# Shaping a nanobody against a phage head-tail connector protein

The surface covered by this nanobody is mostly helical, with an adjoining loop, and mixes acidic side chains with hydrophobic ones. It belongs to a phage head-tail connector protein from Eggerthellaceae, and the sequence used may be a single domain.

Target sequence: MELLDECRIAVRVASRSLDPELEMLIADAKRDMERVGVRPELLGDDAMDAMAKSAVVCFVKSHFGLDASPDERAFFEQSYRSHVAALLNSDANSASGGGAA

Starting nanobody: QVQLVETGGGLVQAGGSLRLSCAASGRTISGYNVAWFRQAPGTEREFVALISRYGSTLYADSVKGRFVISRDNDKNMAYLQMNSLKSEDTAIYYCGALKGTFAIEGNGYERVDYWGQGTQVTVSS

The two are predicted to dock like this:
Amino acid sequence: MELLDECRIAVRVASRSLDPELEMLIADAKRDMERVGVRPELLGDDAMDAMAKSAVVCFVKSHFGLDASPDERAFFEQSYRSHVAALLNSDANSASGGGAA
Amino acid sequence: QVQLVETGGGLVQAGGSLRLSCAASGRTISGYNVAWFRQAPGTEREFVALISRYGSTLYADSVKGRFVISRDNDKNMAYLQMNSLKSEDTAIYYCGALKGTFAIEGNGYERVDYWGQGTQVTVSS
């Protein structure tokens, strides 16, 4: 299942009319992860890391905002940060033995 | 809290250009998405453009290719460059600051946390 489809399901939207907003949030999540040190190789559409995908879904749920209460948004924002922290510490993010600084 | 003031509106001939500014005070807008909406008489306020806190942009189909939204977080400003203006663009333009996104269709303007007072843009033929 493509990431956009997963995000649409996660925010309980049946229509594709909100796809531009979801695509923007997906892009923002990836930009935020890259900014804090997640390697771009983990964020590609073709072979996206499973934890990275889960992080994007959490980010989308915390920012999409149609139906979420303040408590739900805070939960998903915290979950997003936890996923990103795990990614930063994962072997996949430090693979190639080069470790960027 | 954030206070927003729009400037740059006015009267312009069709085909012309205007640049709207949205000046924020009270707090930095770096943590907010910024959106422009517009409202013509007898209509609901409609989405024009959004720039996310990360720099991603989104445009209504009616303005895509003609309008460019931008922001300068150091100056606490956002801008809407409006080119190739048409009479249909005549409206009061509002900037808004919001933490999340909103549905482009439906009640997206209800998700805006802070609004400016608006600036009139009038496009004459």

All structures and binding outcomes here were predicted by computer, not measured. Residues are numbered sequentially along each chain, without an antibody numbering scheme.

Initially, the binder's CDR2 (L50 to L58) lay over target M24 and D28, while its CDR3 gripped target E21 through backbone hydrogen bonds and reached the loop after target H63. Every substitution was made in the binder and judged against the parent, the best design up to that point.

## L58I

Against the parent, the L58I variant lost on predicted affinity. In CDR2, leucine had rested against target P20, E21 and M24, whereas isoleucine missed P20. Branching nearer the backbone probably suited this patch less well.

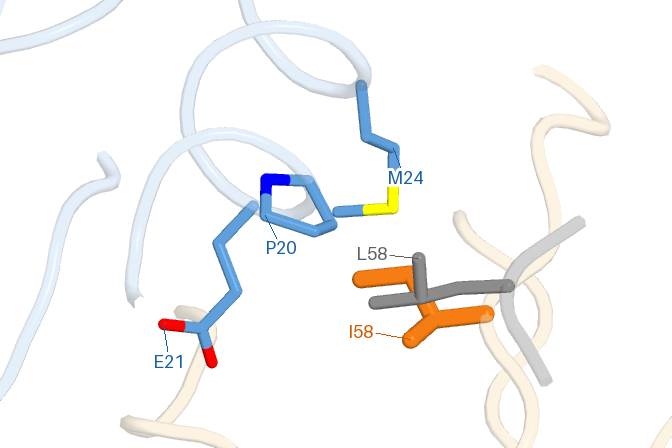
L58I beside target P20, E21 and M24, with the old side chain gray, the new one orange and target residues blue. The close-ups each come from a single predicted structure, whose polar contacts are dashed; only those that persist from model to model count as bonds in the text.

## T101I, F102I, A103G and E105Y

These CDR3 substitutions tightened the binder's predicted hold. T101 had touched target M24 and L25 and bonded to the H63 backbone; isoleucine instead met E21, L25, F64 and L66. Binder positions 102 and 103 kept their backbone bonds to target E21, although glycine gave up L18, and Y105 lost glutamate's bond to target S17. Wider hydrophobic contact may have helped, but no substitution was isolated. All four were carried forward.

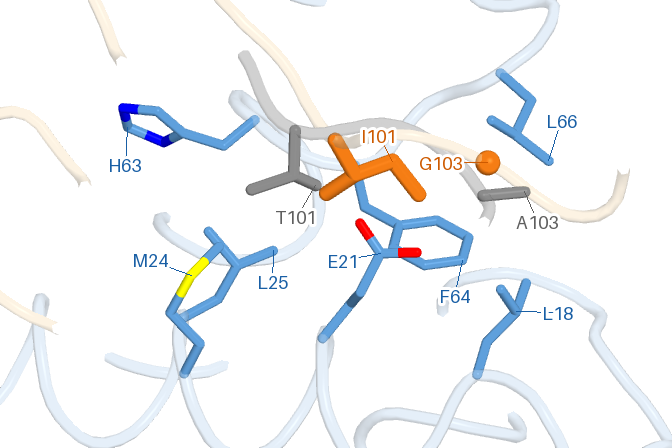
T101I and A103G with target L18, E21, L25, F64 and L66.

## I101N and R111M

The complex with I101N and R111M was predicted to bind less tightly than the parent. Asparagine kept only target F64 among isoleucine's partners, while methionine touched target L66 as arginine had. A small polar residue plausibly covered the hydrophobic patch poorly.

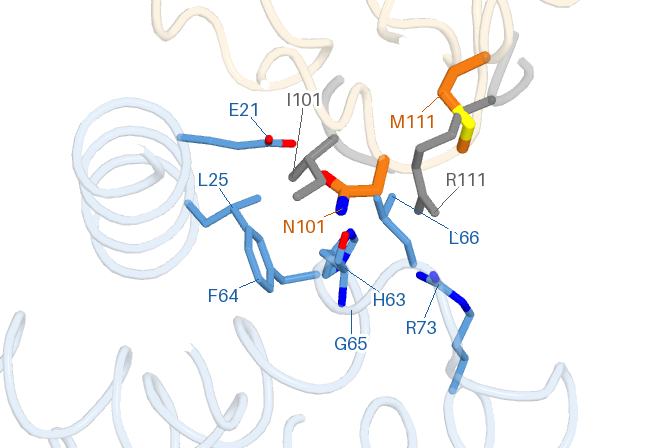
I101N and R111M near target E21, L25, F64 and L66.

## G100S

The G100S variant won on predicted affinity and became the parent. Glycine had grazed target H63, and serine made no lasting contact. The binder shifted, however, bringing S56, L58 and I101 onto target M24, while I101 left target F64 and L66. The benefit was probably indirect, perhaps through the shape of CDR3.

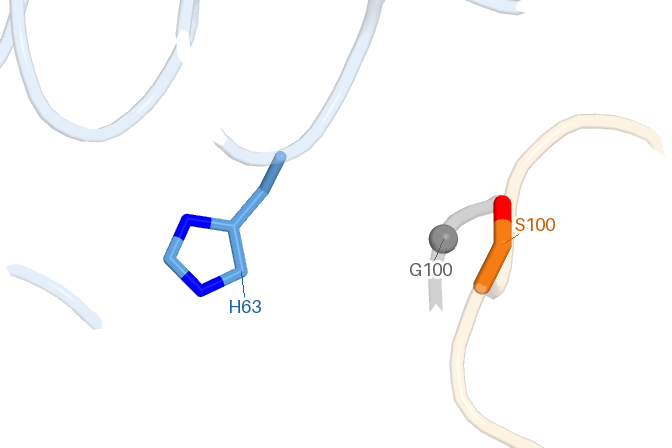
G100S beside target H63.

## S52G and G106Q

With S52G and G106Q, the modelled hold grew tighter. Glycine surrendered serine's hydrogen bond to target D28, but neighbouring R53 gained a backbone bond to D28 and a salt bridge with target E77. In CDR3, glutamine reached the backbone of target S17. Either substitution could have been responsible, and both were retained.

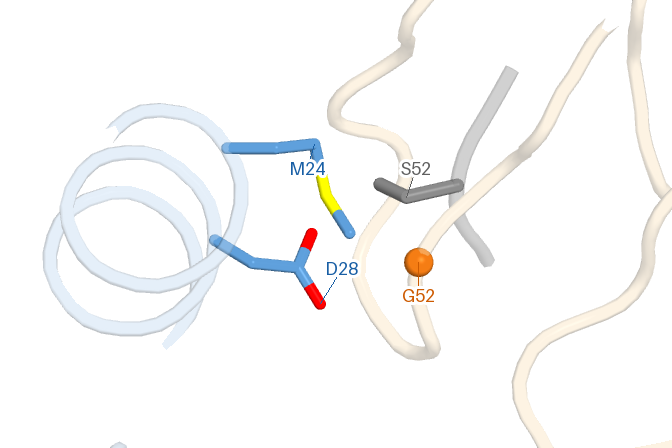
S52G beside target M24 and D28.

## S100K

The S100K variant was expected to bind about as tightly as the parent, which stayed in place. Serine had only skimmed the target loop, whereas lysine lay against target H63, F64 and R73 and bonded to the F64 backbone. The added contacts did not explain the tie.

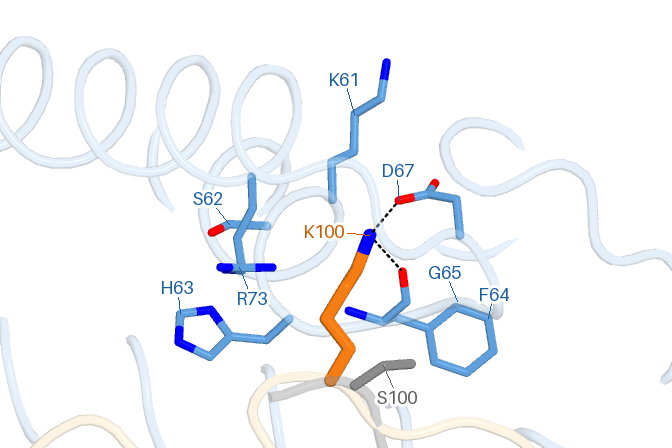
S100K among target H63, F64, G65, D67 and R73.

## G52A, Y54L, Y105E and R111K

This variant lost heavily on predicted affinity and could not be placed reliably on the target. In the parent, Y54 had covered target D28, D32 and F59, Y105 had covered P20 and E21, and G52 and R111 had made only glancing contacts. Removing both rings, or placing glutamate near target E21, might have been costly, but the causes could not be separated.

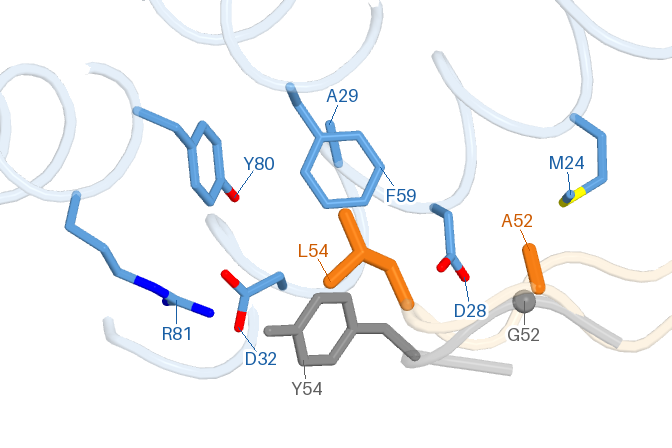
Y54L and G52A, laid onto the parent's pose, near target M24, D28, D32 and F59.

## R53Q and L58I

R53Q with L58I loosened the predicted hold. Glutamine preserved hydrogen bonds to target D28 and H63 but could not replace arginine's salt bridge with E77. Isoleucine retained only target M24. Since L58I had already fared worse alone, the cost of losing the charge remained uncertain.

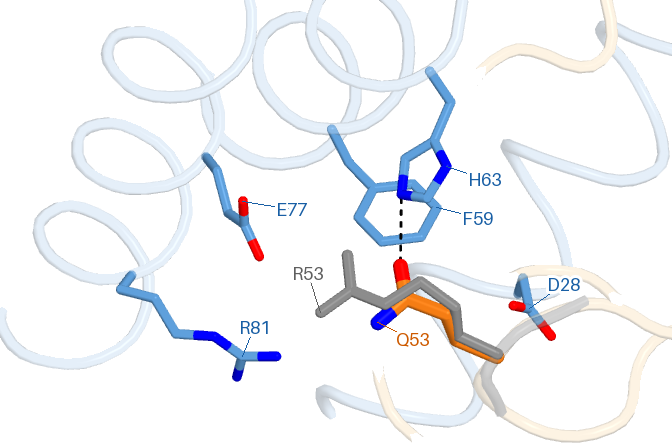
R53Q with target D28, H63, E77 and R81.

## L58P and S100D

The complex with L58P and S100D was predicted to bind far less tightly, with no dependable pose. Proline removed the leucine covering target P20, E21 and M24 and may have distorted the binder's backbone. Aspartate brought a charge where serine had brushed the target loop.

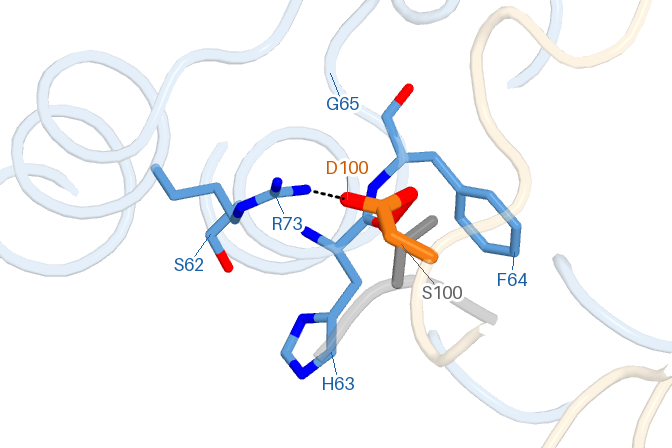
S100D near target H63, F64, G65 and R73.

## S56V and L58Y

Against the parent, this variant lost by a wide margin on predicted affinity, and its position was unresolved. S56 had nestled against target M24, A27 and D28, hydrogen-bonding to the last two. Valine lacked the hydroxyl, and tyrosine may have been too bulky for leucine's place.

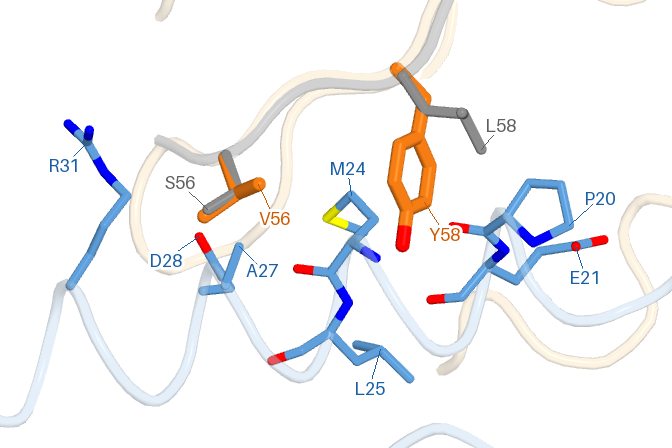
S56V and L58Y, laid onto the parent's pose, near target P20, M24, A27 and D28.

## Y54F and I101Y

These substitutions gave a looser modelled hold. F54 stayed against target D28, D32 and F59 but lost hydrogen bonds to R31 and R81. Y101 added target M24 yet lost isoleucine's backbone bond to H63, suggesting that the larger ring displaced CDR3.

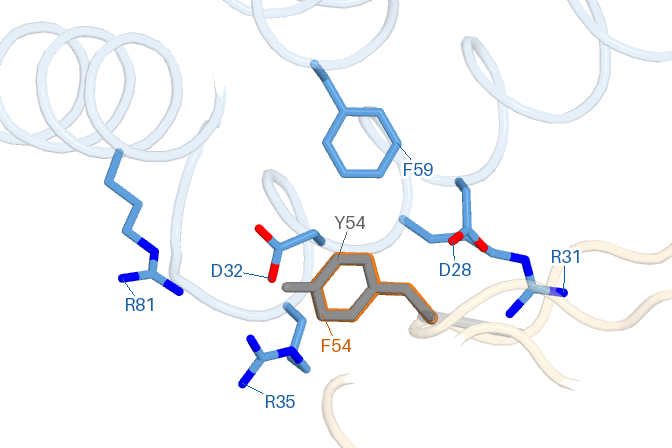
Y54F with target D28, R31, D32, F59 and R81.

## Y54F and G55R

This variant was predicted to bind about as tightly as the parent and was not adopted. Phenylalanine kept tyrosine's contacts except the bond to target R81, so the hydroxyl appeared dispensable. Arginine merely preserved glycine's backbone bond to target D28.

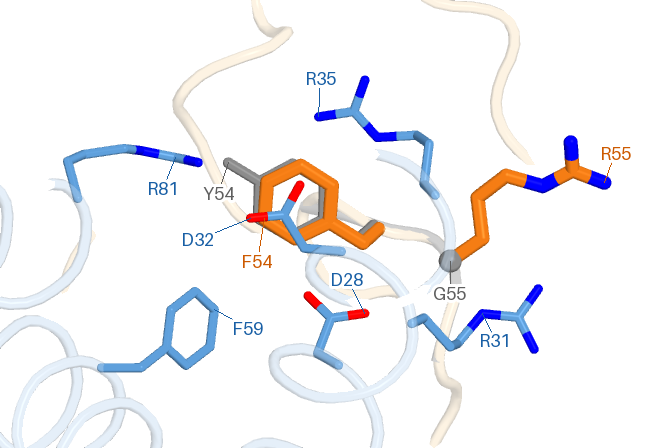
Y54F and G55R near target D28, R31, D32 and F59.

## Y54F and S100K

The variant combining Y54F and S100K won on predicted affinity and became the parent. F54 again gave up only target R81. K100 stretched along target H63, F64, G65, D67 and R73 and bonded to the F64 backbone, while binder I101 gained a backbone bond to target G65. Neither substitution had produced a gain in earlier variants, so the benefit seemed to depend on the combination.

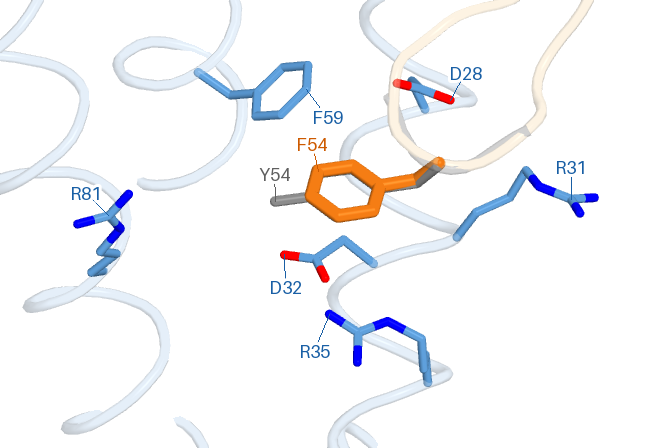
Y54F among target D28, R31, D32, R35, F59 and R81.

## F54Y and I104G

F54Y with I104G weakened the predicted hold. Tyrosine made the same contacts as phenylalanine, but glycine lost isoleucine's backbone bond to target E21, and binder K100 lost its bond to target F64. A more flexible CDR3 was one possible cause, although the reversion at 54 could also have contributed.

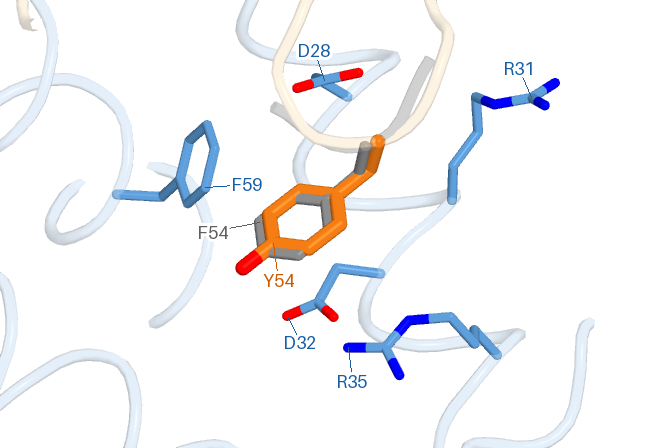
F54Y with target D28, R31, D32 and F59.

## G55R and G103S

The complex with G55R and G103S was expected to bind less tightly. Both positions kept their backbone bonds, to target D28 and E21 respectively. Elsewhere, binder S56 lost its bond to target A27, Y105 lost its bond to E21, and I101 left L25. Replacing the glycines may have subtly reshaped the loops.

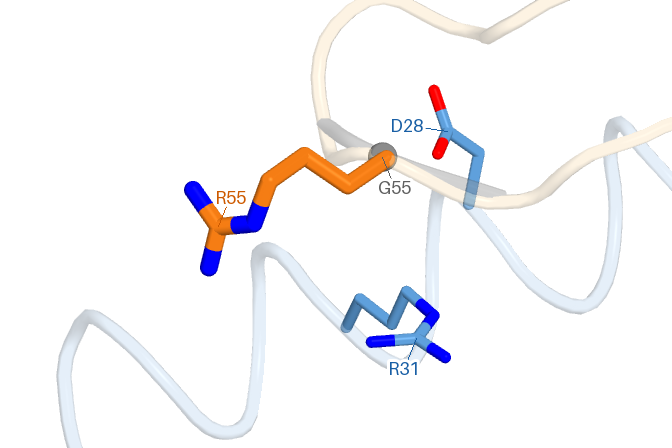
G55R beside target D28 and R31.

## L50F, R53Y, K100D and I104P

This variant lost heavily on predicted affinity and had no trustworthy pose. It altered the leucine touching target M24, removed the arginine paired with E77, and reversed the charge beside D67. Proline also lacked the backbone NH with which I104 could bond to target E21. Any of these might have contributed.

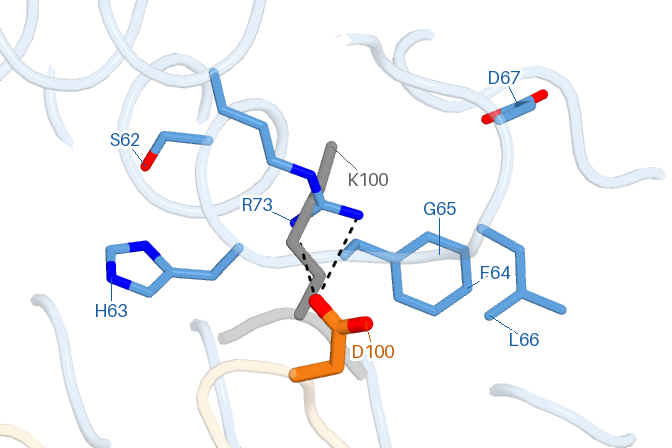
K100D near target H63, F64, G65, D67 and R73.

## S56Y and G103V

S56Y with G103V made the modelled hold far looser and left the binding geometry uncertain. Both originals were small residues bonded closely to the target, S56 at A27 and D28, and G103 at E21. Larger side chains probably crowded one or both sites.

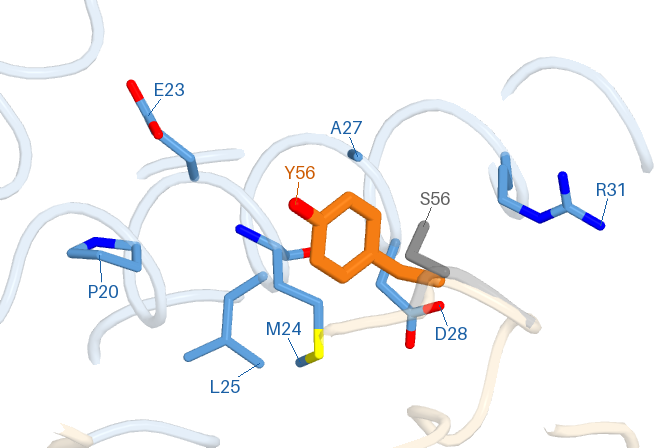
S56Y, laid onto the parent's pose, near target M24, A27, D28 and R31.

## G55T and L58E

This variant was predicted to bind far less tightly, and no reliable complex emerged. Threonine may have strained the turn where G55 bonded to target D28. Glutamate replaced a hydrophobic contact with a negative charge near target E21, a likely source of repulsion.

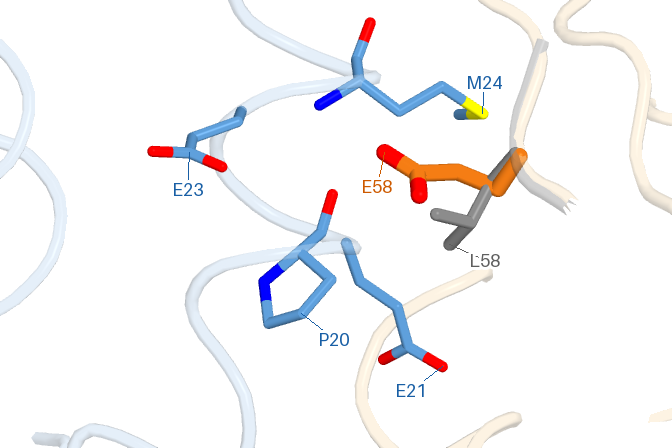
L58E, laid onto the parent's pose, near target P20, E21, E23 and M24.

## I101L

Against the parent, I101L lost on predicted affinity. Leucine kept target L25 and the backbone bonds to H63 and G65 but no longer touched E21, and binder K100 lost contact with target D67. With the two side chains equal in size, shape appeared to matter.

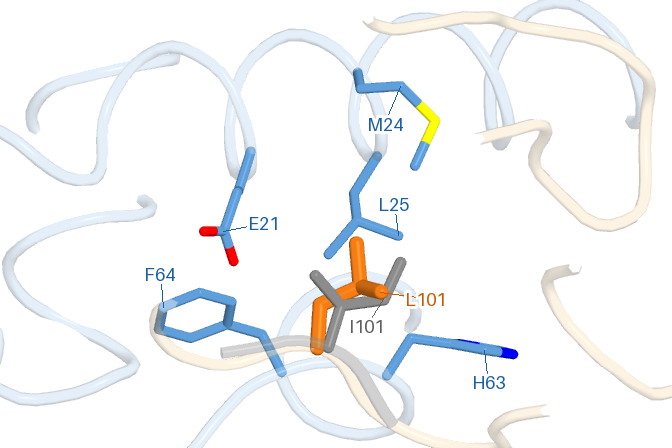
I101L among target E21, M24, L25, H63 and F64.

## The resulting design

The best design was the parent established by Y54F and S100K, with far better predicted binding than the start and a confidently modelled interface. It carried S52G, Y54F, G100K, T101I, F102I, A103G, E105Y and G106Q.

Final nanobody: QVQLVETGGGLVQAGGSLRLSCAASGRTISGYNVAWFRQAPGTEREFVALIGRFGSTLYADSVKGRFVISRDNDKNMAYLQMNSLKSEDTAIYYCGALKKIIGIYQNGYERVDYWGQGTQVTVSS

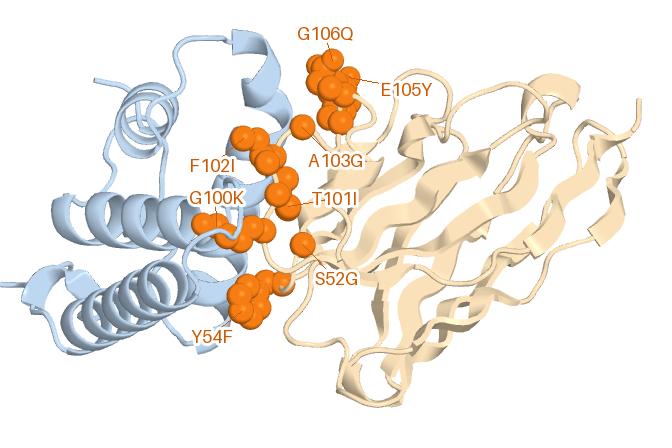
The final complex, with the target pale blue, the binder pale orange and side chains that differ from the start as orange spheres.

## What the target wants

In CDR2, the predictions favored leucine at 58 over target P20, E21 and M24, a small hydroxyl-bearing residue at 56 against A27 and D28, and an aromatic ring at 54 against D32 and F59. Arginine at 53 supplied a partner for target E77, with glycines on either side at 52 and 55.

In CDR3, they favored isoleucine at 101 against target L25 and lysine at 100 along the target loop, the latter together with F54. The backbone of binder G103, I104 and Y105 held target E21, and Q106 reached S17.

The predictions argued against replacing L58 or I101, even with their isomers. Bulk at 56 or 103, aspartate at 100, and proline at 58 or 104 all accompanied large predicted losses, although each was tested only alongside other substitutions.